Mutating a nanobody against a Flavobacteriaceae HPt domain-containing protein

The starting design is a 112-residue nanobody that sits against a mostly helical face of an HPt domain-containing protein from Flavobacteriaceae, using its three CDR loops and part of its framework. All structures here are predicted, and every binding outcome is computed from the modelled interface rather than measured.

Target sequence: MNLSENSNLSNNKLYNLDVIDKMCRGNKEQIIKMVEVFIDQISEAILEMEAAYSENDIVKFKKITHKIKPTLTYYGTSTLEKKLVLTENLVSKEIPSDELKLEISNLKSISKEVINEMKNDFKITNI

Starting binder sequence: EVQLVESGGGLVQAGGSLRLSCVASGITKDDPNMAWYRQPPGNERDWVATIFFDTKIYADSVKGRFTVSRDNAKNTLYLQMNSLEPEDTATYYCWDADYDIWGQGTLVTVSS

Predicted structure:
């Protein structure tokens, strides 16, 4: 019996709450509240990034991405975090606006998938 | 070595207020994730409030009465407790999530 395939088992979840669970010490009330915090923060960040893009405000855009990036790490949203880093790099390199617009749209789409998965898993209906 | 020291506990009448402090030493900068817990006599330790970066969340039992805050210049976490009730009687602990360390606790007794 070998363990290699279990160590490589892909996780189908778009998030991982192991760190949050430890932070909450298993308290279910706190965990649900922390999930709601994530949903609110990511939703707000996407709206603010879209606004910063529309205003061609690179400084504001970078401030938003820097603010939310640690949160993506804490919630184990590695796919979303990788997309955020890609988007951030495009802004820093002054990539043509069509490519950045596409990446912001992709980021928004992945964010919605994460949020929907969390809402379904935690039965959140009030946001 | 990182240490947390709570203070500000004591005896207070119902309806009164107390401000707890948690001074952190050995931490080199802002710690984004700290919390207050409490252990009522004969009961398990319960979550009270968390500060997570700029976000503050509270247990339903204390929401609207308690406020968590942080002074980064003093490496101090605060818990302002207003409208205290006898059910708030407990030993209050400060906890740092990133270091996974507790303070020694400070006793709050609320008499009716």
């Amino acid at each position: 019996m070998n363990l290699s395939e279990n160590s490589n088992l892909s996780n189908n979840k778009l998030y991982n709450l192991d760190v949050i669970d430890k932070m909450c010490r298993g308290n279910k009330e706190q965990i649900i509240k922390m999930v709601e915090v994530f949903i609110d923060q990511i939703s707000e960040a996407i709206l603010e990034m879209e606004a910063a893009y529309s205003e061609n405000d690179i400084v504001k855009f970078k401030k938003i991405t820097h603010k939310i990036k640690p949160t993506l790490t804490y919630y184990g949203t590695s796919t979303l975090e990788k997309k955020l880093v890609l988007t951030e790099n495009l802004v820093s390199k002054e990539i043509p606006s069509d490519e950045l617009k596409l990446e912001i749209s992709n980021l928004k789409s992945i964010s919605k998938e994460v949020i929907n998965e969390m809402k379904n898993d935690f039965k959140i209906t009030n946001i | 070595e990182v240490q947390l020291v709570e203070s500000g506990g004591g005896l207070v009448q119902a309806g009164g207020s107390l401000r707890l402090s948690c001074v952190a030493s050995g931490i080199t900068k802002d710690d984004p994730n700290m919390a207050w817990y409490r252990q009522p006599p004969g009961n398990e330790r319960d979550w009270v409030a968390t500060i997570f970066f700029d976000t503050k969340i509270y247990a339903d039992s204390v929401k609207g009465r308690f406020t968590v805050s942080r002074d980064n210049a003093k490496n101090t976490l605060y818990l302002q407790m207003n409208s205290l009730e006898p059910e708030d009687t407990a030993t209050y602990y400060c906890w740092d999530a990133d270091y996974d360390i507790w303070g020694q606790g400070t006793l709050v007794t609320v008499s009716s």

Numbering runs sequentially along each chain and follows no antibody scheme. Target residues are marked as such, and all others belong to the binder.

In CDR2, Phe52 rests in a hydrophobic patch formed by target Met23, Met34, Tyr74 and Tyr75, flanked by Phe53 and Ile57. Tyr37 and Thr50 hydrogen-bond to target Gln30, while framework Trp47 lies along target Glu29, Gln30 and Lys33. Asp60 pairs with that lysine but also sits near the like-charged glutamate. Target Arg25, on a loop, meets Tyr37, Trp95 and Trp102 and forms a salt bridge with Asp100.

1. Asn33 to Ser and Tyr58 to Lys. In CDR1, Asn33 touches target Met23 and hydrogen-bonds to target Tyr74, while Tyr58 in CDR2 grazes target Lys33. Predicted affinity rises, and this variant becomes the incumbent, the design on which further mutations are made. Ser33 keeps the methionine contact without the hydrogen bond, and Lys58 stays peripheral. Pro32 now meets target Tyr74 and Ile57 meets target Lys33, though Tyr37 loses its bond to target Gln30. Closer packing by these neighbours may outweigh the lost bonds.

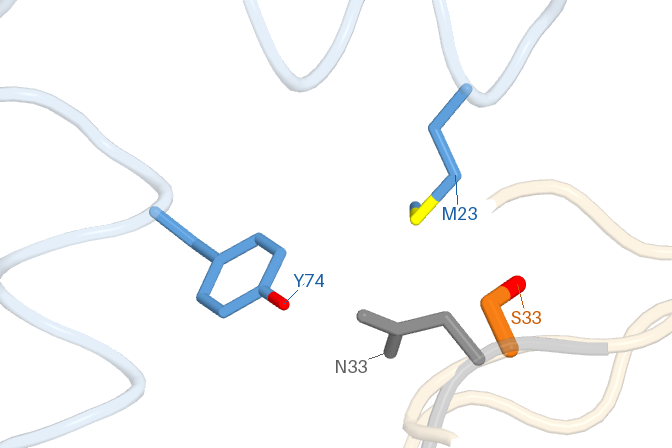
Asn33 to Ser beside target Met23 and Tyr74, with the old side chain gray, the new one orange and target residues blue. These views use one predicted model apiece and draw its polar contacts as dashes; the text counts only contacts that most of the models share.

2. Pro32 to Phe, Thr50 to Lys, Ile57 to Phe and Ala97 to Met. The old residues respectively touch target Tyr74, bond to target Gln30, lie against target Lys33 and Met34, and brush target Met23. Predicted affinity falls sharply, and the incumbent stays. The variant cannot be placed reliably, so its contacts are unknown. Every replacement is larger, which suggests crowding.

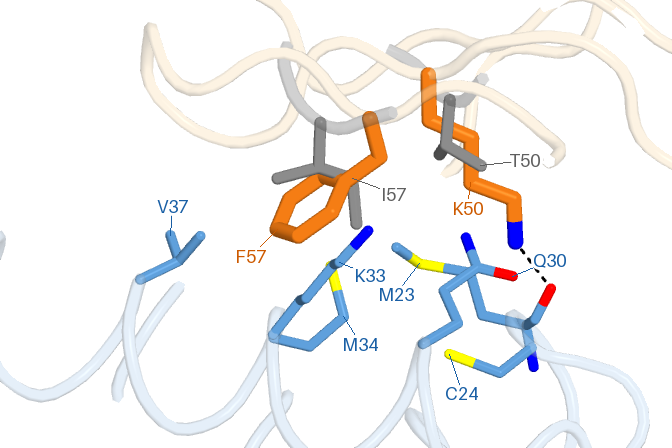
Ile57 to Phe and Thr50 to Lys near target Gln30, Lys33 and Met34.

3. Thr55 to Ser and Asp100 to Thr. Thr55 touches target Val37 and hydrogen-bonds to target Gln41, and Asp100 in CDR3 pairs with target Arg25. Predicted affinity rises, and both mutations are carried forward. Ser55 keeps the same partners, while Thr100 has no lasting contact. Tyr37 regains its bond to target Gln30, and Trp95 leaves target Met23. With a salt bridge lost, the contacts do not readily explain the gain.

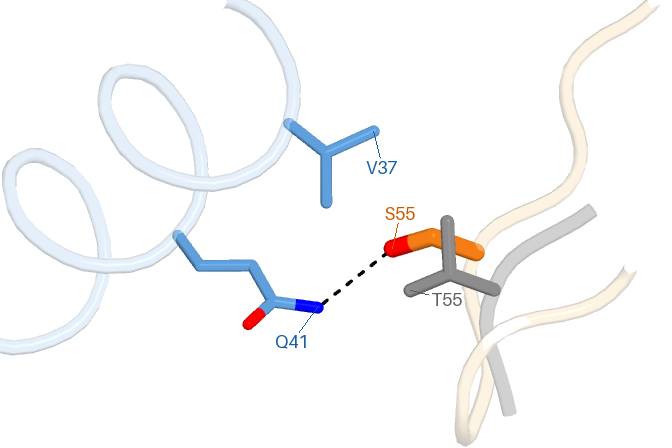
Thr55 to Ser beside target Val37 and Gln41.

4. Ala97 to Asn and Asp98 to Asn. In CDR3, Ala97 rests on target Met23 and Asp98 skims target Tyr74. Predicted affinity is essentially unchanged, so neither is kept. Asn97 still meets the methionine, joined by Ser33, and Asn98 has no stable partner. The charge at position 98 seems to contribute little.

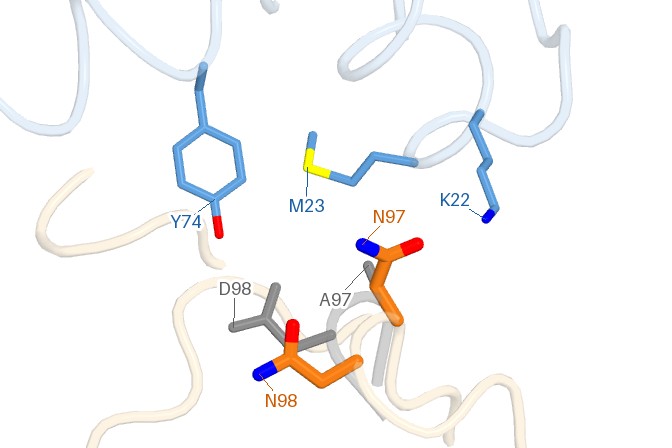
Ala97 to Asn and Asp98 to Asn with target Lys22, Met23 and Tyr74.

5. Phe53 to Arg and Asp54 to Glu. Phe53 lies against target Pro70 and Tyr74, and Asp54 only just reaches target Lys67. The incumbent remains, as predicted affinity holds about level. Arg53 keeps the proline contact and hydrogen-bonds to target Thr71 and the backbone of target Lys67, whose side chain pairs with Glu54. The new polar contacts may only repay the lost aromatic packing and the cost of shedding water.

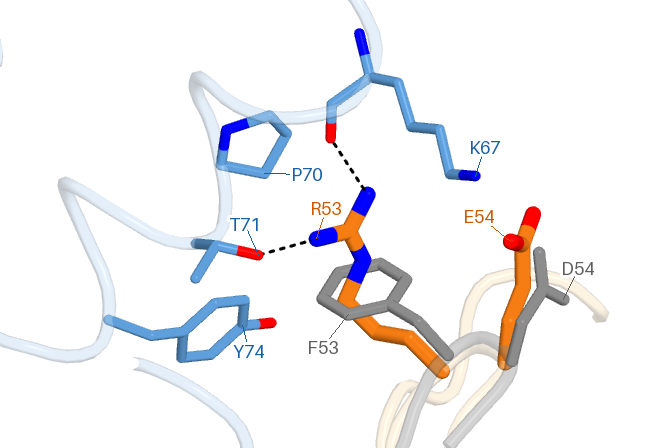
Phe53 to Arg and Asp54 to Glu near target Lys67, Pro70, Thr71 and Tyr74.

6. Ser33 to His and Thr50 to Glu. Ser33 lightly touches target Met23, and Thr50 hydrogen-bonds to target Gln30. Predicted affinity falls steeply and the variant is dropped. No dependable binding geometry emerges. As in variant 2, a long, charged side chain may fit poorly at position 50, though the histidine could also be responsible.

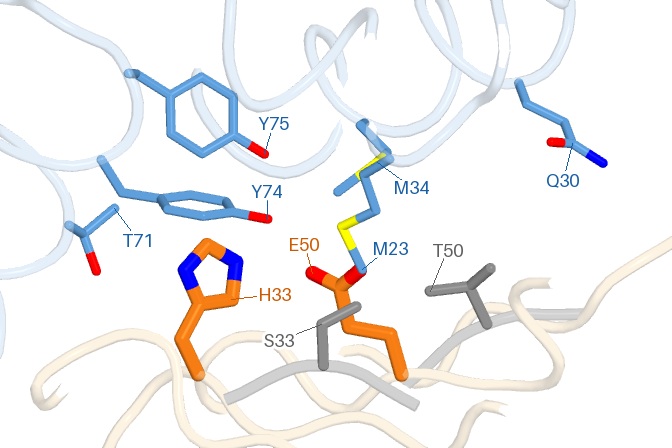
Thr50 to Glu and Ser33 to His among target Met23, Gln30, Met34 and Tyr74.

7. Ser33 to Asn and Phe52 to Arg. Ser33 sits at the edge of target Met23, while Phe52 fills the target's methionine and tyrosine patch. Predicted affinity falls far below the incumbent's, and the modelled complex is uncertain. Since the starting design accommodates Asn33, the likelier cause is putting arginine's charge into a hydrophobic site.

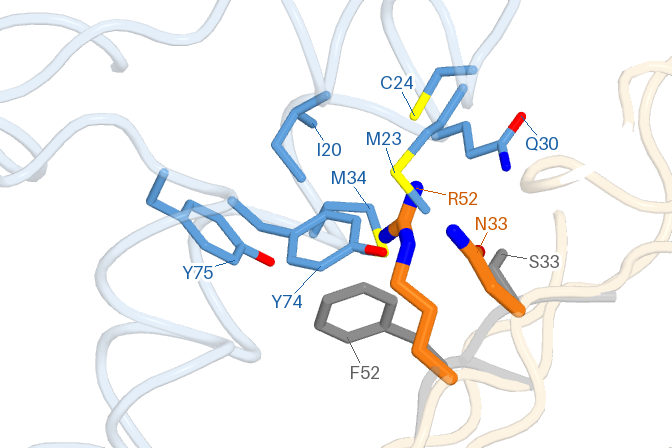
Phe52 to Arg and Ser33 to Asn, overlaid on the incumbent's pose, with target Met23, Met34, Tyr74 and Tyr75.

8. Phe52 to Trp, Ser55 to Gly, Ala59 to Val and Trp95 to Gln. Phe52 occupies the hydrophobic patch, Ser55 meets target Val37 and Gln41, Ala59 grazes target Glu29, and Trp95 leans on target Arg25. A large fall in predicted affinity rules the variant out, and its placement is unreliable. Tryptophan may be too bulky at position 52, but the other mutations cannot be separated from it.

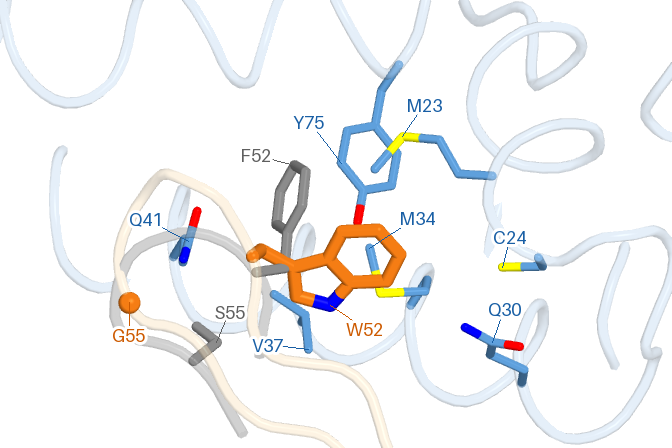
Phe52 to Trp and Ser55 to Gly, overlaid on the incumbent's pose, with target Met23, Met34, Val37 and Gln41.

9. Asp31 to Ser, Phe53 to Arg, Trp95 to Asp and Tyr99 to Phe. Asp31 and Tyr99 have no consistent partners, Phe53 covers target Pro70 and Tyr74, and Trp95 lies against target Arg25. Predicted affinity rises, making this the incumbent. Asp95 forms a salt bridge with that arginine, and the Phe99 backbone hydrogen-bonds to it. Arg53 keeps the old packing and bonds to target Thr71 and the backbone of target Lys67. Ser31 stays free, while Pro32 gains target Met23 and Trp47 gains target Asn27. Because variant 5 also carries Arg53 and shows no gain, the polar contacts around target Arg25 are a plausible cause, though not an isolated one.

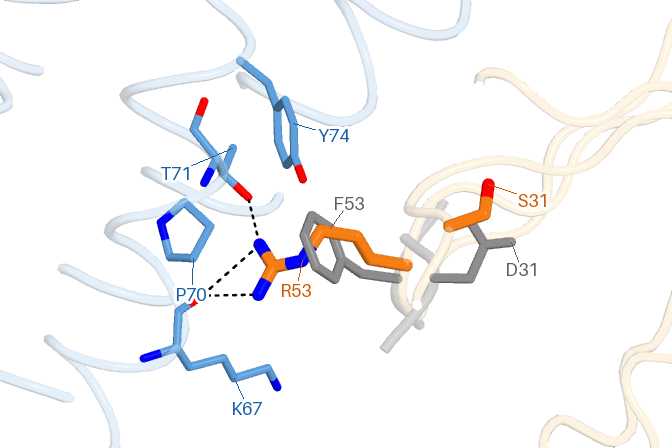
Phe53 to Arg and Asp31 to Ser with target Lys67, Pro70, Thr71 and Tyr74.

10. Phe52 to Val, Arg53 to Thr, Ala59 to Tyr and Phe99 to Asn. Phe52 and Arg53 cover the hydrophobic patch and its rim, Ala59 brushes target Glu29 and Lys33, and the Phe99 backbone bonds to target Arg25. Predicted affinity falls heavily, and nothing is kept. There is no trustworthy structure to inspect, but valine may be too short to fill the patch.

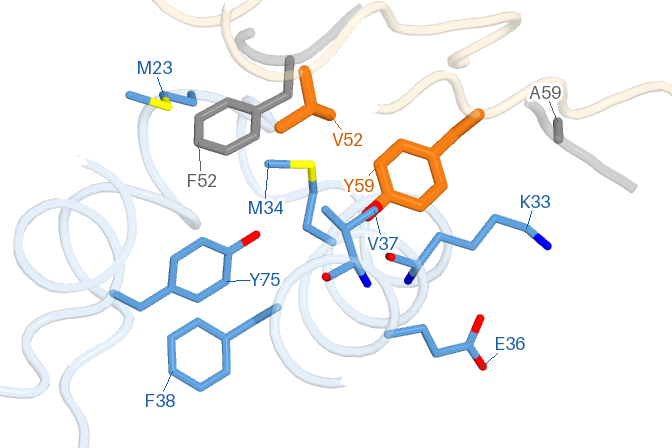
Phe52 to Val and Ala59 to Tyr, overlaid on the incumbent's pose, with target Met23, Lys33, Met34 and Tyr75.

11. Phe52 to His and Ser55 to Leu. Phe52 contacts target Met23, Met34, Tyr74 and Tyr75, while Ser55 touches target Val37 and bonds to target Gln41. Against the incumbent, predicted affinity falls a long way. His52 retains only target Met34 and Tyr74, and Leu55 cannot make serine's hydrogen bond. Pro32 and Arg53 lose contacts too, suggesting that a smaller, more polar ring, the lost bond, or both loosen the surrounding interface.

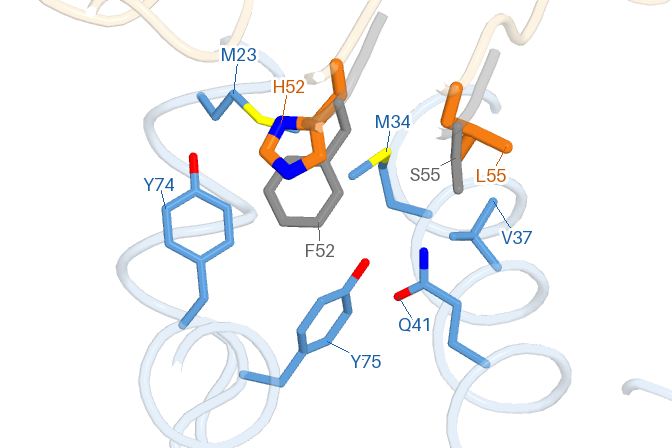
Phe52 to His and Ser55 to Leu near target Met23, Met34, Gln41 and Tyr75.

12. Pro32 to Glu, Phe52 to Ser, Lys58 to Tyr and Asp95 to Tyr. Pro32 shares target Met23 and Tyr74 with Phe52, Lys58 skims target Lys33, and Asp95 pairs with target Arg25. Predicted affinity falls sharply, leaving the incumbent in place. Glu32, Ser52 and Tyr58 make only glancing contacts. Tyr95 touches the arginine without a salt bridge, and Tyr37 and Asp46 lose contacts nearby. Both hydrophobic packing and charge pairing appear to suffer.

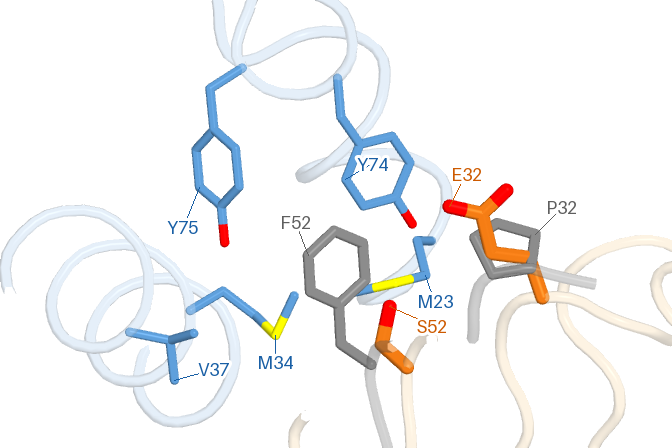
Phe52 to Ser and Pro32 to Glu among target Met23, Met34, Tyr74 and Tyr75.

13. Lys58 to Tyr and Asp95 to Trp. These restore starting residues where Lys58 grazes target Lys33 and Asp95 pairs with target Arg25. Predicted affinity falls, so neither is adopted. Tyr58 remains marginal. Trp95 lies against the arginine and bonds to the backbone of target Met23, but the salt bridge, the Phe99 backbone bond and Pro32's methionine contact disappear. This points to a preference for aspartate at position 95, although position 58 may contribute.

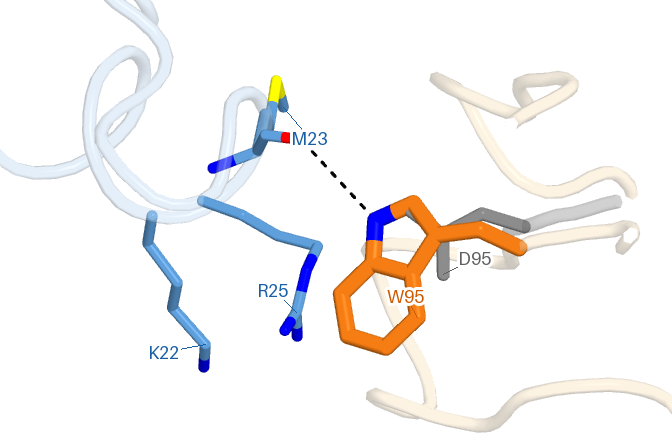
Asp95 to Trp beside target Lys22, Met23 and Arg25.

14. Ser55 to Glu and Phe99 to Arg. Ser55 meets target Val37 and Gln41, and Phe99 bonds to target Arg25 through its backbone. Predicted affinity hardly moves, and the incumbent stands. Glu55 keeps only the valine contact, Arg99 has no regular partner, and Ser33 settles against target Met23. Neither lost hydrogen bond seems essential.

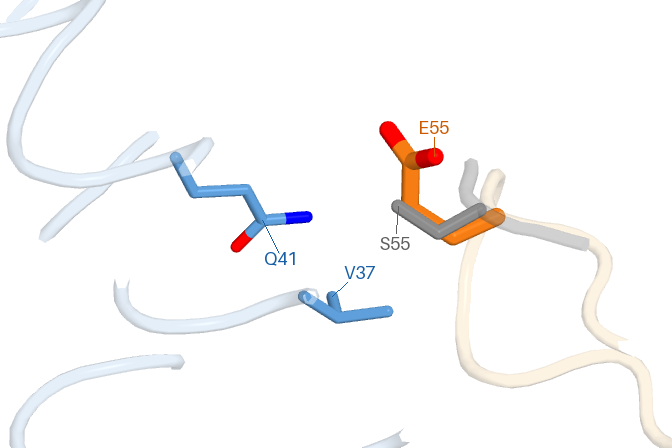
Ser55 to Glu beside target Val37 and Gln41.

15. Phe52 to His, Arg53 to Lys, Ile57 to Tyr and Ala97 to Ile. Phe52 sits in the patch, Arg53 bonds to target Lys67 and Thr71, Ile57 covers target Lys33 and Met34, and Ala97 brushes target Met23 and Arg25. The variant is discarded after a steep fall in predicted affinity. Its orientation is too uncertain to assign contacts, but His52, shared with variant 11, is a reasonable suspect.

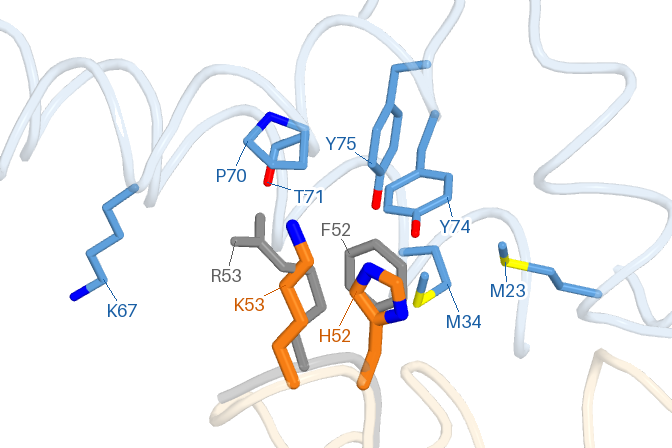
Phe52 to His and Arg53 to Lys, overlaid on the incumbent's pose, with target Met34, Lys67, Thr71 and Tyr74.

16. Phe52 to Tyr and Phe99 to Leu. Phe52 contacts the patch with its ring, whereas Phe99 reaches target Arg25 with its backbone. Predicted affinity stays about the same, and the incumbent is retained. Tyr52 preserves the ring's contacts and adds a hydrogen bond to target Thr71, while Arg53 slips off target Tyr74. Leu99 keeps the backbone bond. A six-membered aromatic ring seems to be what the patch needs.

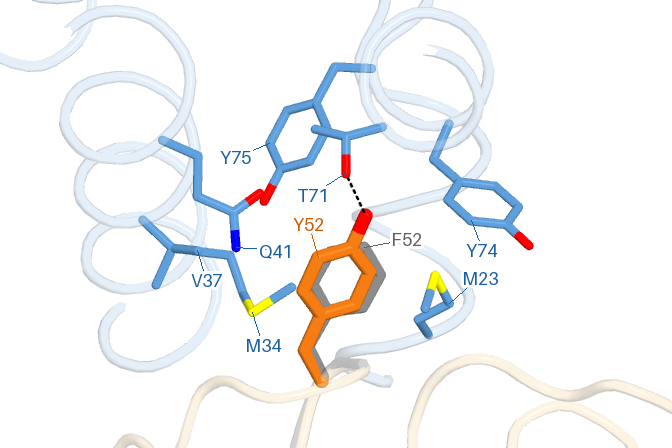
Phe52 to Tyr among target Met23, Met34, Thr71, Tyr74 and Tyr75.

17. Arg53 to Gln and Ala59 to Ser. Arg53 runs along target Lys67, Pro70, Thr71 and Tyr74, and Ala59 skims target Glu29 and Lys33. With predicted affinity roughly level, neither is carried forward. Gln53 hydrogen-bonds to target Gln41 and Thr71, and Ser59 to target Glu29. Phe52 gains target Val37, but Ser55 loses its hydrogen bond and Pro32 its methionine contact. The exchanges probably cancel.

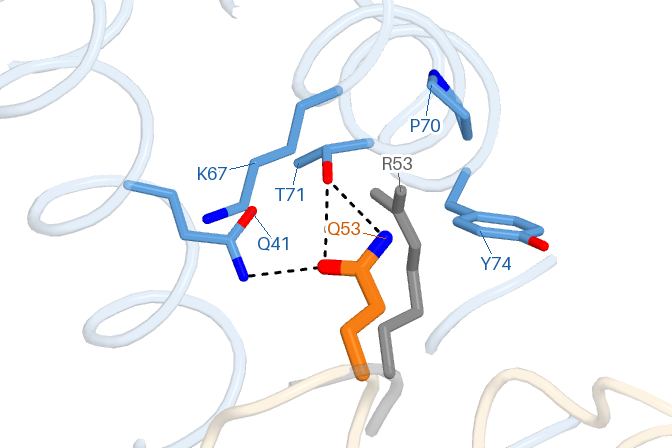
Arg53 to Gln near target Gln41, Lys67, Pro70 and Thr71.

18. Thr50 to Lys and Phe52 to Leu. Thr50 bonds to target Gln30, next to the patch that holds Phe52. Predicted affinity falls greatly, and the incumbent stays. No reliable complex is obtained. Leucine is hydrophobic but lacks a flat ring, and lysine may crowd position 50, so either could account for the loss.

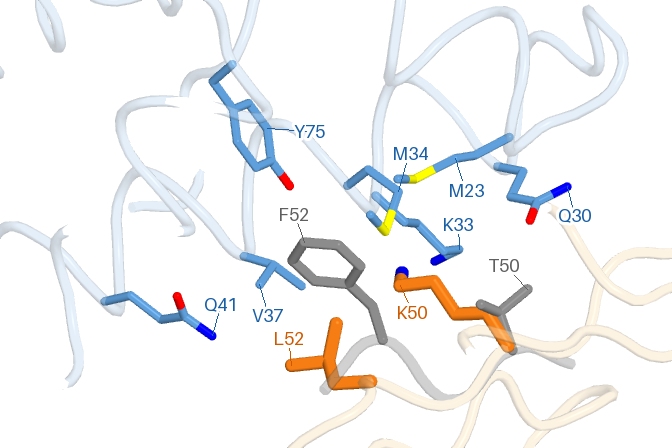
Phe52 to Leu and Thr50 to Lys, overlaid on the incumbent's pose, with target Met23, Gln30, Met34 and Tyr75.

19. Asp95 to Glu and Ala97 to Ile. Asp95 pairs with target Arg25, and Ala97 lightly touches target Met23 and Arg25. Predicted affinity falls, and the variant is set aside. Glu95 keeps the salt bridge and Ile97 presses on the methionine. However, Pro32 loses target Met23 and Tyr74, and Tyr37 trades its bond to the backbone of target Cys24 for one to the arginine. Extra bulk at either position may displace these neighbours.

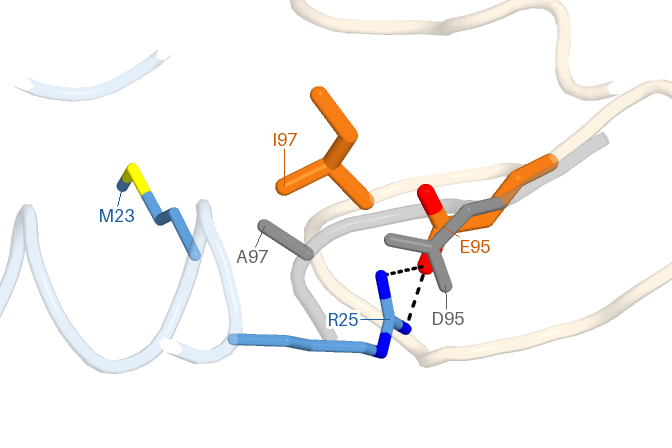
Asp95 to Glu and Ala97 to Ile beside target Met23 and Arg25.

The best design overall is variant 9, with a confidently modelled interface and predicted affinity far above that of the start. It carries Asn33 to Ser and Tyr58 to Lys from variant 1, Thr55 to Ser and Asp100 to Thr from variant 3, and its own Asp31 to Ser, Phe53 to Arg, Trp95 to Asp and Tyr99 to Phe.

Final binder sequence: EVQLVESGGGLVQAGGSLRLSCVASGITKDSPSMAWYRQPPGNERDWVATIFRDSKIKADSVKGRFTVSRDNAKNTLYLQMNSLEPEDTATYYCDDADFTIWGQGTLVTVSS

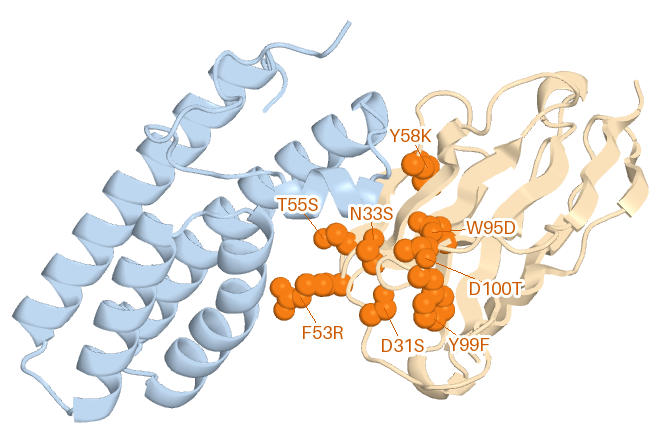
The whole final complex, with the target pale blue, the binder pale orange and side chains that differ from the start as orange spheres.

Against this target, the predictions most consistently favor phenylalanine or tyrosine at binder position 52, seated among target Met23, Met34, Tyr74 and Tyr75, with Pro32 alongside. They also favor a short acidic side chain at position 95 facing target Arg25, supported by the backbones of residues 96 and 99, and the small, polar Thr50 facing target Gln30. Tyr37, Asp46, Trp47 and Asp60, all untested by mutation, complete the modelled interface together with Ile57. Positions 53, 55 and 99 are more permissive, and extra polar contacts around position 53 need not raise predicted affinity.

The changes to avoid are charged, small, aliphatic or oversized residues at position 52, as well as histidine there, long charged side chains at position 50, and added bulk around positions 95 and 97. Because every variant combines mutations, these preferences are inferred from patterns across variants.